# Designing an antibody Fv against an mRNA interferase

The target is an mRNA interferase from a Deltaproteobacteria bacterium.

Target sequence: MVIRRGQIWWVDFADRGGSEPGYRHPALVLQRDEVNASRIATVVVCVLTSNRALARAPGNTLLPRRATRLARDCVANASQLATVNKDDLDQLIATLPRDLLAKVSRGVGWFLQLES

Starting Fv, numbered sequentially along each chain: VH: QVQLVQSGAEVKKPGSSVKVSCKASGGDIEDLTLGWVRQAPGQGLEWVGSVDPSMGIINYARKFQGRVTITADKSSNIAYMELTSLRFEDTAVYYCARIVLSISPENPFDESEIMAVWGQGTTVTVSS VL: QSALTQPPSASGSPGQSVTISCTGTYNGFLNLNGVSWYQQHAGKVPKLMIFEVSKRPSGVPDRFSGSKSGNTASLTVSGLQAEDEADYYCSSSRLLFHVFVFGGGTKLTVL

A model of the two together, with the target as the first chain:
């Protein structure tokens, strides 16, 4: 299993650590590949949602369904960044095109007040 | 405009299964996020699980994991909740409800999900 | 039990105000800024009364109000009427996961 920045995965979001089942949700990998390839146990992801109204929130990016292979357009929600274990990435859905990944990255950068 | 109409009451034996239906009208089921909530006699509301058919997101309360299956059928406009290995304590009214996102017009980061539209409920009685 | 704690009962006389509390335990997904309140009369389906702590859906009387202080949300029913006798549930969710929690419920009695 190779985890790369820009991949969209089904992620098991546990509400506490351990072996108990979590809540399954699609998310976009934002962590850089040099770190993904390391021994670090964790990966930083951005939650995706079908609620198109959230596209109007500052920092959020509308993702066309063709780019995500999901049944509907979705939104990368910059306010819902999460650190998960690499083992919580269950199933690869798609890889986001570079232009859309750059747009998400700029929106998240704005949300976090990072220099652009 | 969306209305939810559920299947009729069911009497089941312990160890069997029940499949409750929730038919949507005034909207396509594929565009709806639905939650399932139950209420045992004299007890409170308890979330069972939810489905967003368009995203393929399905989540279950931990207590029901392994016994519940929630599905949505686009062609019939019906969602289903199936509960297996029934026990006496599964006796309850089972509701489906439409989940909607509420966002403050004053602050787009003030967000919540609510159960805005409820089905009429389906009584499931588990009796030997 | 539930991550949202309500008193099991509350009561008041007609015309008085009654406040029902909903206290959460922090566990990383509970959002009291998004607390909703549902009313349920005996034998009826639940009805949304308050959402986003303090907002009323159309058709809900303004004598129903909501507030929050710290980790406690409150539903206040002023000008109490006989028809307000019902069970009241607070609820919260993990945003966009469609995961919900309900409080244990409060039976409101009008004396």
């Amino acid at each position: 299993m190779v985890i790369r920045r820009g991949q969209i995965w089904w992620v098991d979001f546990a509400d506490r650590g351990g072996s108990e089942p979590g809540y399954r949700h699609p998310a976009l990998v934002l962590q850089r590949d040099e770190v993904n390839a390391s021994r670090i146990a964790t990966v930083v992801v951005c939650v995706l949602t079908s609620n198109r109204a959230l596209a109007r929130a500052p920092g959020n990016t509308l993702l066309p369904r063709r780019a995500t292979r999901l049944a509907r357009d979705c939104v990368a929600n910059a306010s819902q960044l999460a650190t998960v274990n690499k083992d919580d990435l269950d199933q690869l859905i798609a890889t986001l095109p570079r232009d859309l990944l750059a747009k998400v990255s700029r929106g998240v950068g704005w949300f976090l007040q990072l220099e652009s | 405009q969306v209305q939810l109409v559920q299947s009729g009451a069911e009497v089941k034996k312990p160890g069997s299964s029940v499949k409750v239906s929730c038919k949507a009208s005034g909207g396509d089921i594929e565009d709806l996020t639905l939650g399932w909530v139950r209420q045992a006699p004299g007890q409170g509301l308890e979330w069972v699980g939810s489905v967003d058919p368009s995203m393929g997101i399905i989540n279950y309360a931990r207590k029901f994991q392994g016994r519940v299956t929630i599905t949505a059928d686009k062609s019939s406009n019906i969602a289903y909740m199936e509960l297996t290995s029934l026990r006496f304590e599964d006796t309850a009214v089972y509701y489906c409800a439409r989940i909607v996102l509420s966002i403050s017009p004053e602050n787009p980061f003030d967000e919540s999900e609510i159960m805005a539209v409820w089905g009429q409920g389906t009584t499931v009685t588990v009796s030997s | 039990q539930s991550a949202l704690t309500q008193p099991p009962s509350a009561s008041g006389s007609p015309g008085q105000s009654v406040t029902i509390s909903c206290t959460g335990t922090y566990n990383g997904f509970l959002n009291l800024n998004g607390v909703s309140w549902y009313q349920q009369h005996a034998g009826k389906v639940p009805k949304l009364m308050i959402f986003e702590v303090s907002k009323r859906p159309s058709g809900v009387p303004d004598r129903f109000s909501g507030s929050k202080s710290g980790n406690t949300a409150s539903l206040t029913v002023s000008g109490l009427q006989a028809e307000d006798e019902a069970d009241y549930y607070c609820s919260s969710s993990r945003l966009l996961f469609h995961v919900f929690v309900f409080g244990g419920g409060t039976k409101l009695t009008v004396l």

All structures and binding changes here are computational predictions, not lab measurements.

## CDR-H3 and CDR-L3

The first round is VH E111Y, at a CDR-H3 glutamate that rests against the target's L54. The model predicts greatly improved binding, and this variant becomes the baseline. The tyrosine keeps L54 and adds hydrogen bonds to the target's N77 and S79. Its ring probably suits the leucine while carrying a hydroxyl out to the polar loop residues.

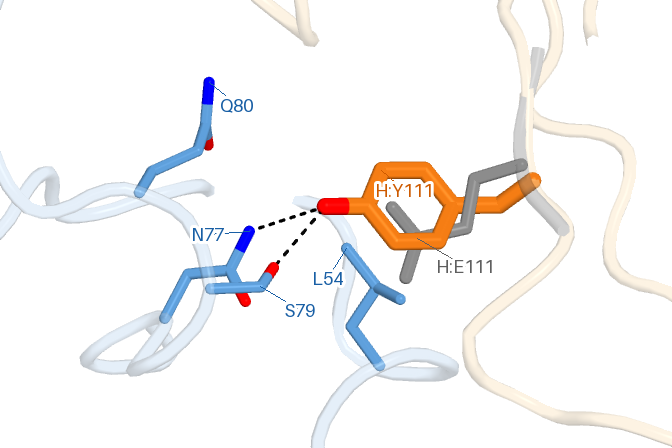
VH E111Y near L54, N77, S79 and Q80, with the old side chain gray, the new one orange and target residues blue. Only one of the repeated predictions is pictured each time, with dashes for its possible hydrogen bonds; the discussion ignores those that don't recur across predictions.

VL F97I replaces a CDR-L3 phenylalanine nestled among the target's F13, Y23, H25 and V47. The prediction is a setback. Isoleucine loses F13 and V47, and VL V99 comes away from Y23. A shorter, β-branched side chain seems unable to span this largely aromatic patch.

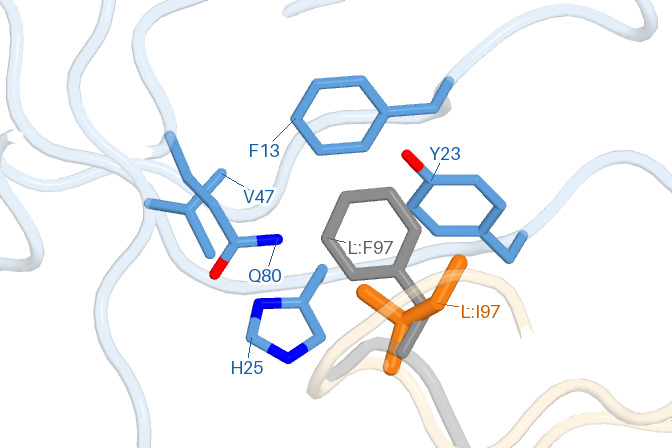
VL F97I with target residues F13, Y23, H25, V47 and Q80.

VH P108F changes a CDR-H3 proline lying against the target's A57. It would seem to leave predicted affinity about where it was. Phenylalanine keeps A57 and also reaches R56, but the extra surface apparently adds little, and the proline stays.

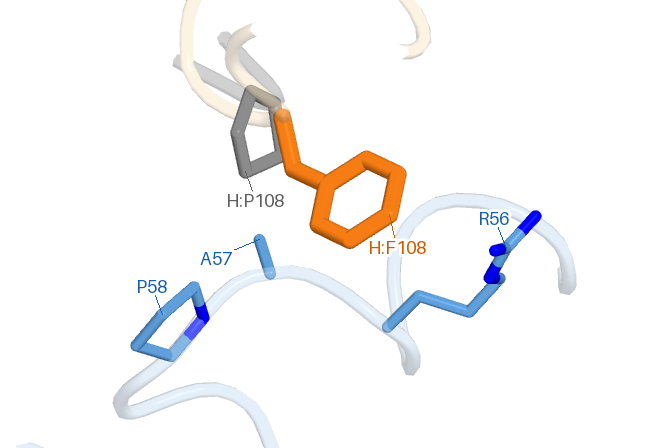
VH P108F with target residues R56, A57 and P58.

## CDR-L1

VL F29R puts a positive charge where a phenylalanine leans on the target's D15. Predicted affinity roughly matches the baseline. Arginine forms a salt bridge with D15, whose benefit may be offset by the cost of pulling both charges from water.

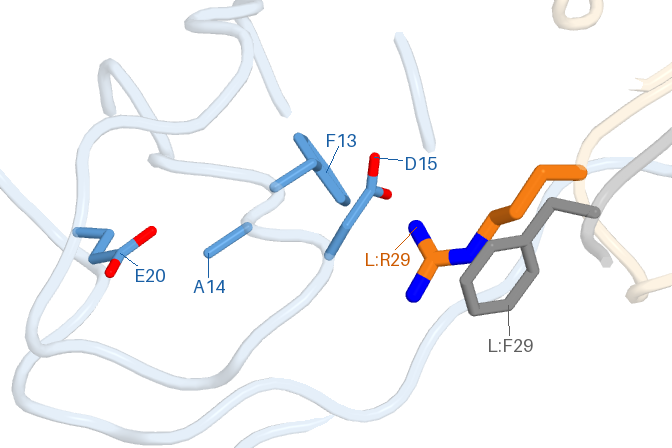
VL F29R with target residues F13, A14, D15 and E20.

VL F29N swaps the same phenylalanine beside D15 for a small polar residue. With this mutation, predicted binding stays put. Asparagine only grazes D15. Since aromatic, charged and polar residues fare alike, the position probably contributes little, and the phenylalanine is kept.

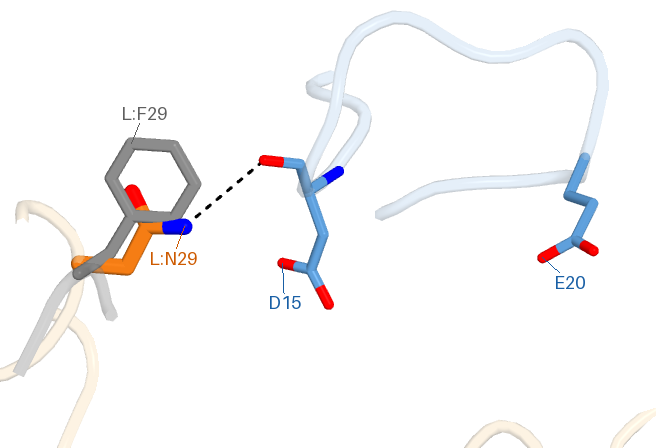
VL F29N with target residues D15 and E20.

## The loops around target Q80

VL L95G removes the side chain of a CDR-L3 leucine whose backbone hydrogen-bonds to the target's Q80. The model predicts improved binding, and the mutation joins the baseline. Glycine has little contact with Q80, but elsewhere VH M55 meets the target's R72 and VH R62 hydrogen-bonds to the backbone of its G18. The local contacts do not explain the gain; a more flexible loop may let the Fv settle differently.

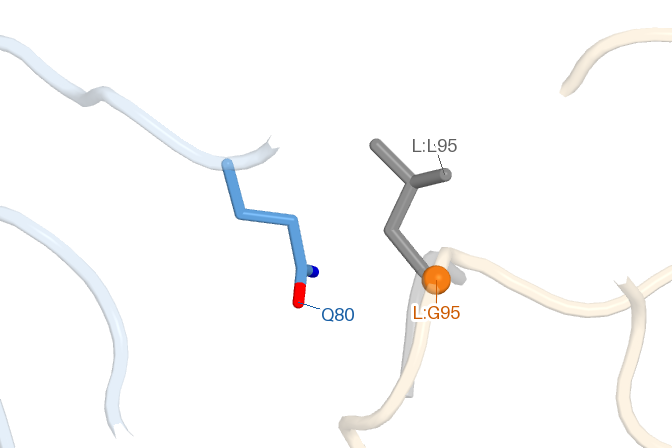
VL L95G with target residue Q80.

VH Y111Q replaces the tyrosine that contacts the target's L54, N77 and S79. In the model, this is a setback. Glutamine keeps L54 but makes neither hydrogen bond. VL L96 also loses the target's T49 and Q80, and VL F97 loses F13. Like the original glutamate, glutamine probably lacks the reach and rigidity to link these residues.

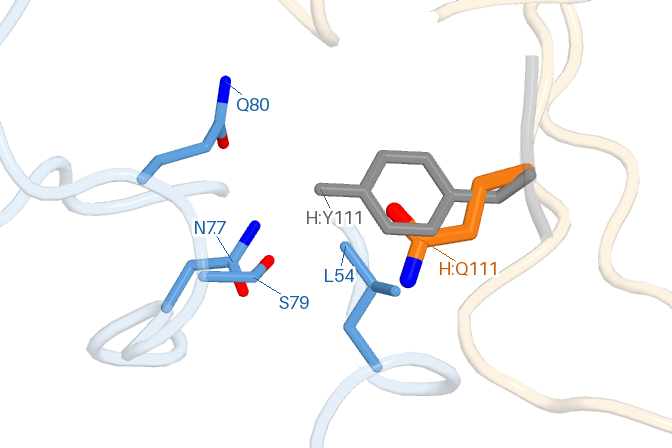
VH Y111Q with target residues L54, N77, S79 and Q80.

## CDR-H1

VH D31Y changes an aspartate that forms a salt bridge with the target's R72 in the starting design but only brushes it in the baseline. Predicted affinity appears essentially unchanged. Tyrosine lies against R72, perhaps trading a loose charge attraction for a comparable ring contact. The aspartate stays.

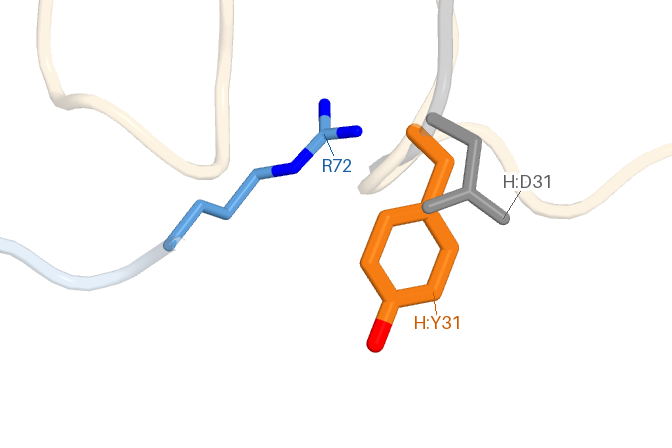
VH D31Y with target residue R72.

VH D31T puts a small, branched residue in place of that aspartate near R72. Predicted affinity falls below the baseline. Threonine touches R72 and VL R94 gains a hydrogen bond to the target's Y23, but VH M55 loses the target's L70 and R72. That loss may be the cost, and threonine offers the arginine neither a charge nor a ring.

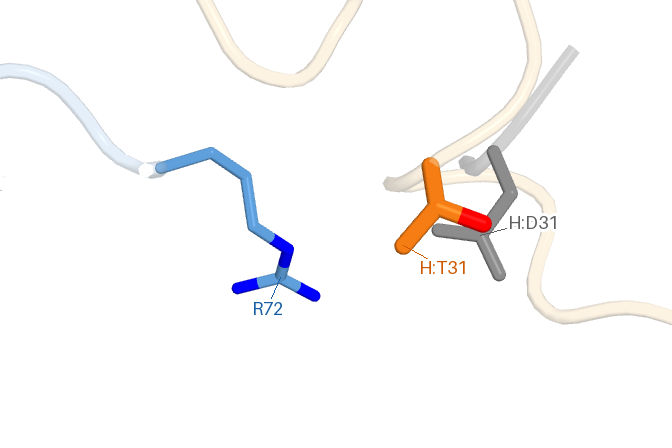
VH D31T with target residue R72.

## CDR-H2 and CDR-L3

VH G56R adds a long, charged side chain at a CDR-H2 glycine that hardly meets the target's W10. Make this mutation, and predicted binding holds about level. Arginine gets no real purchase on W10 either and probably faces solvent, so the glycine remains.

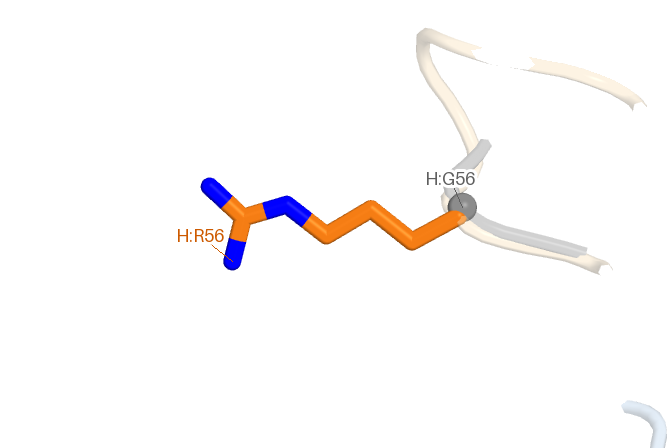
VH G56R, with no target residue close enough to be drawn.

VL V99K replaces a CDR-L3 valine resting on the target's Y23. The model predicts impaired binding. Lysine keeps Y23 and forms a salt bridge with the target's D15, while VH R62 loses its hydrogen bond to the G18 backbone. The new charge may disturb how that arginine meets the same target loop.

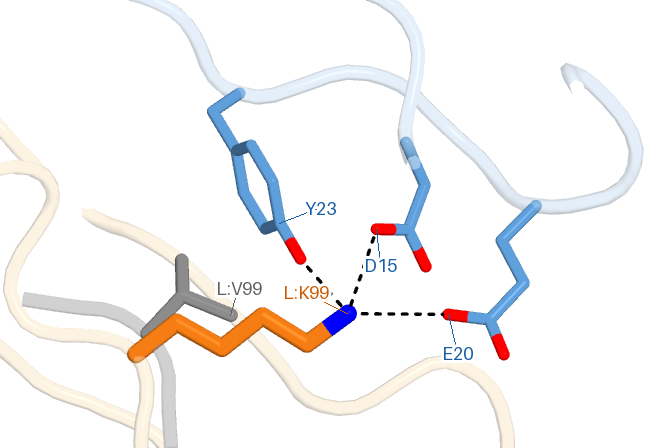
VL V99K with target residues D15, E20 and Y23.

VH D52E lengthens a CDR-H2 aspartate that hydrogen-bonds to the target's S50. The predicted result is an improvement, and the mutation enters the baseline. Glutamate bonds to the same serine, so the contacts alone do not explain the gain. The extra methylene may allow a less strained geometry.

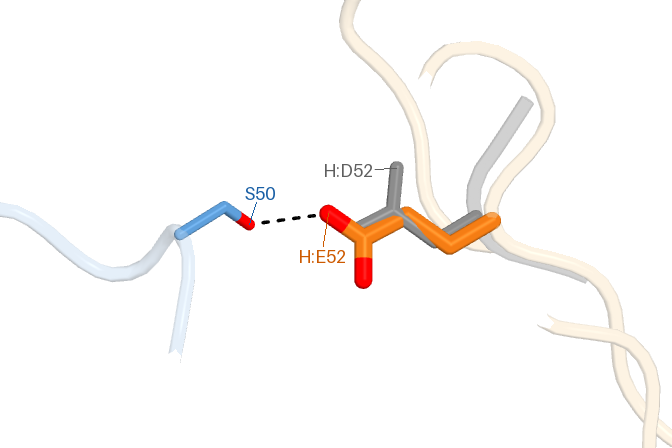
VH D52E with target residue S50.

VH I57A trims a CDR-H2 isoleucine seated against the target's W10, H25 and P26. It seems to leave predicted affinity far lower. Alanine retains only W10. VH M55 picks up P26 but loses R72, and the VH E30 backbone loses its hydrogen bond to R72. The isoleucine's bulk probably both fills this patch and steadies the neighboring loops.

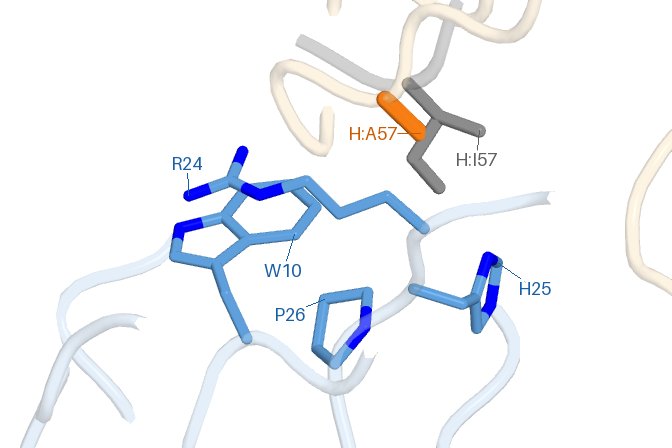
VH I57A with target residues W10, R24, H25 and P26.

## CDR-L3 and the patch around target F13

VL F97L returns to the phenylalanine among the target's F13, Y23, H25 and V47. Predicted affinity is on a par with the baseline. Leucine gives up Y23 and V47 but holds F13 and H25, and the VL G95 backbone gains a hydrogen bond to Q80. Unlike isoleucine it reaches F13, which may be why it is tolerated. The baseline keeps phenylalanine.

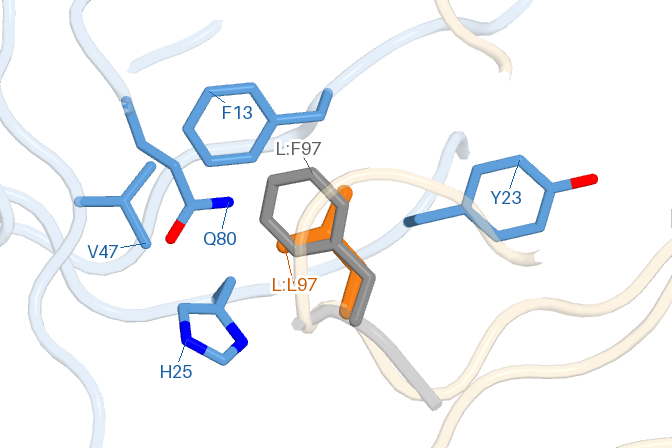
VL F97L with target residues F13, Y23, H25, V47 and Q80.

VL F97H puts a polar ring into the same patch. With this swap, predicted binding goes down. Histidine keeps Y23, H25 and V47 and hydrogen-bonds to H25 and Q80, yet misses F13. VL L96 also loses Q80, and VL R94 comes near the target's like-charged R16. The new hydrogen bonds apparently cannot make up for these changes.

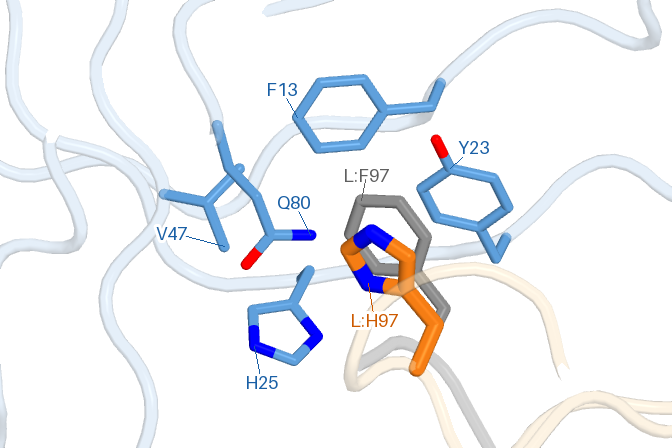
VL F97H with target residues F13, Y23, H25, V47 and Q80.

VL F97M replaces that phenylalanine with a flexible, nonpolar chain. Modelled binding is about unaltered, and the mutation is not carried forward. Methionine, like leucine, touches F13 and H25, while VH W47 comes to rest on Y23. Both tolerated replacements keep F13 and both unfavorable ones lose it, suggesting that this contact matters more than having a ring.

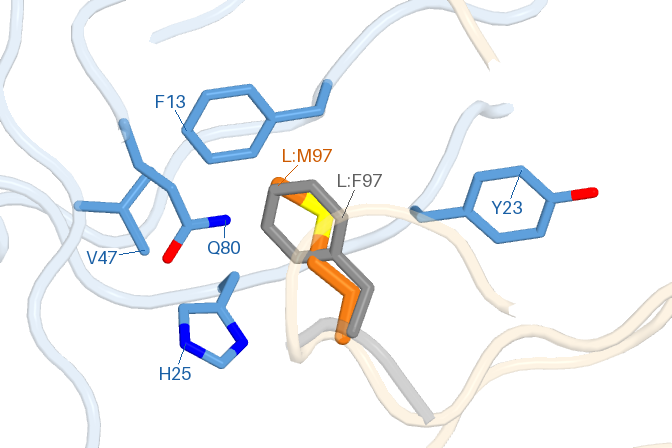
VL F97M with target residues F13, Y23, H25, V47 and Q80.

## The resulting Fv

The best design carries VH E111Y, VH D52E and VL L95G. It is predicted to bind far better than the starting Fv, and the model is confident in its interface.

Final sequence: VH: QVQLVQSGAEVKKPGSSVKVSCKASGGDIEDLTLGWVRQAPGQGLEWVGSVEPSMGIINYARKFQGRVTITADKSSNIAYMELTSLRFEDTAVYYCARIVLSISPENPFDYSEIMAVWGQGTTVTVSS VL: QSALTQPPSASGSPGQSVTISCTGTYNGFLNLNGVSWYQQHAGKVPKLMIFEVSKRPSGVPDRFSGSKSGNTASLTVSGLQAEDEADYYCSSSRGLFHVFVFGGGTKLTVL

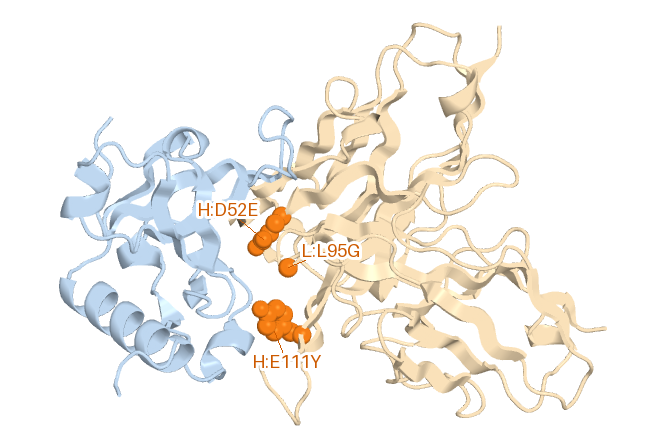
The final complex, with the target pale blue, the Fv pale orange and side chains that differ from the start as orange spheres.

## What the target wants from a binder

The predictions favor tyrosine at VH 111, covering the target's L54 while hydrogen-bonding to N77 and S79. They favor nonpolar bulk at VH 57, where isoleucine meets W10, H25 and P26, and a nonpolar residue that reaches F13 at VL 97: phenylalanine, leucine or methionine. Glutamate is preferred to aspartate at VH 52, opposite S50, and glycine to leucine at VL 95.

Other nonpolar contacts persist in the models but are untested by mutation. VH M55 lies against the target's L70 and C74, VH L101, VH I103 and VL L96 surround L54, and VH F109 meets P58, W110 and F111.

The substitutions tried at VL 29, VH 56 and VH 108 make little predicted difference, and neither new salt bridge to the target's D15 brings a gain. The predictions argue against alanine at VH 57 above all, and also against glutamate or glutamine at VH 111, isoleucine or histidine at VL 97, lysine at VL 99 and threonine at VH 31.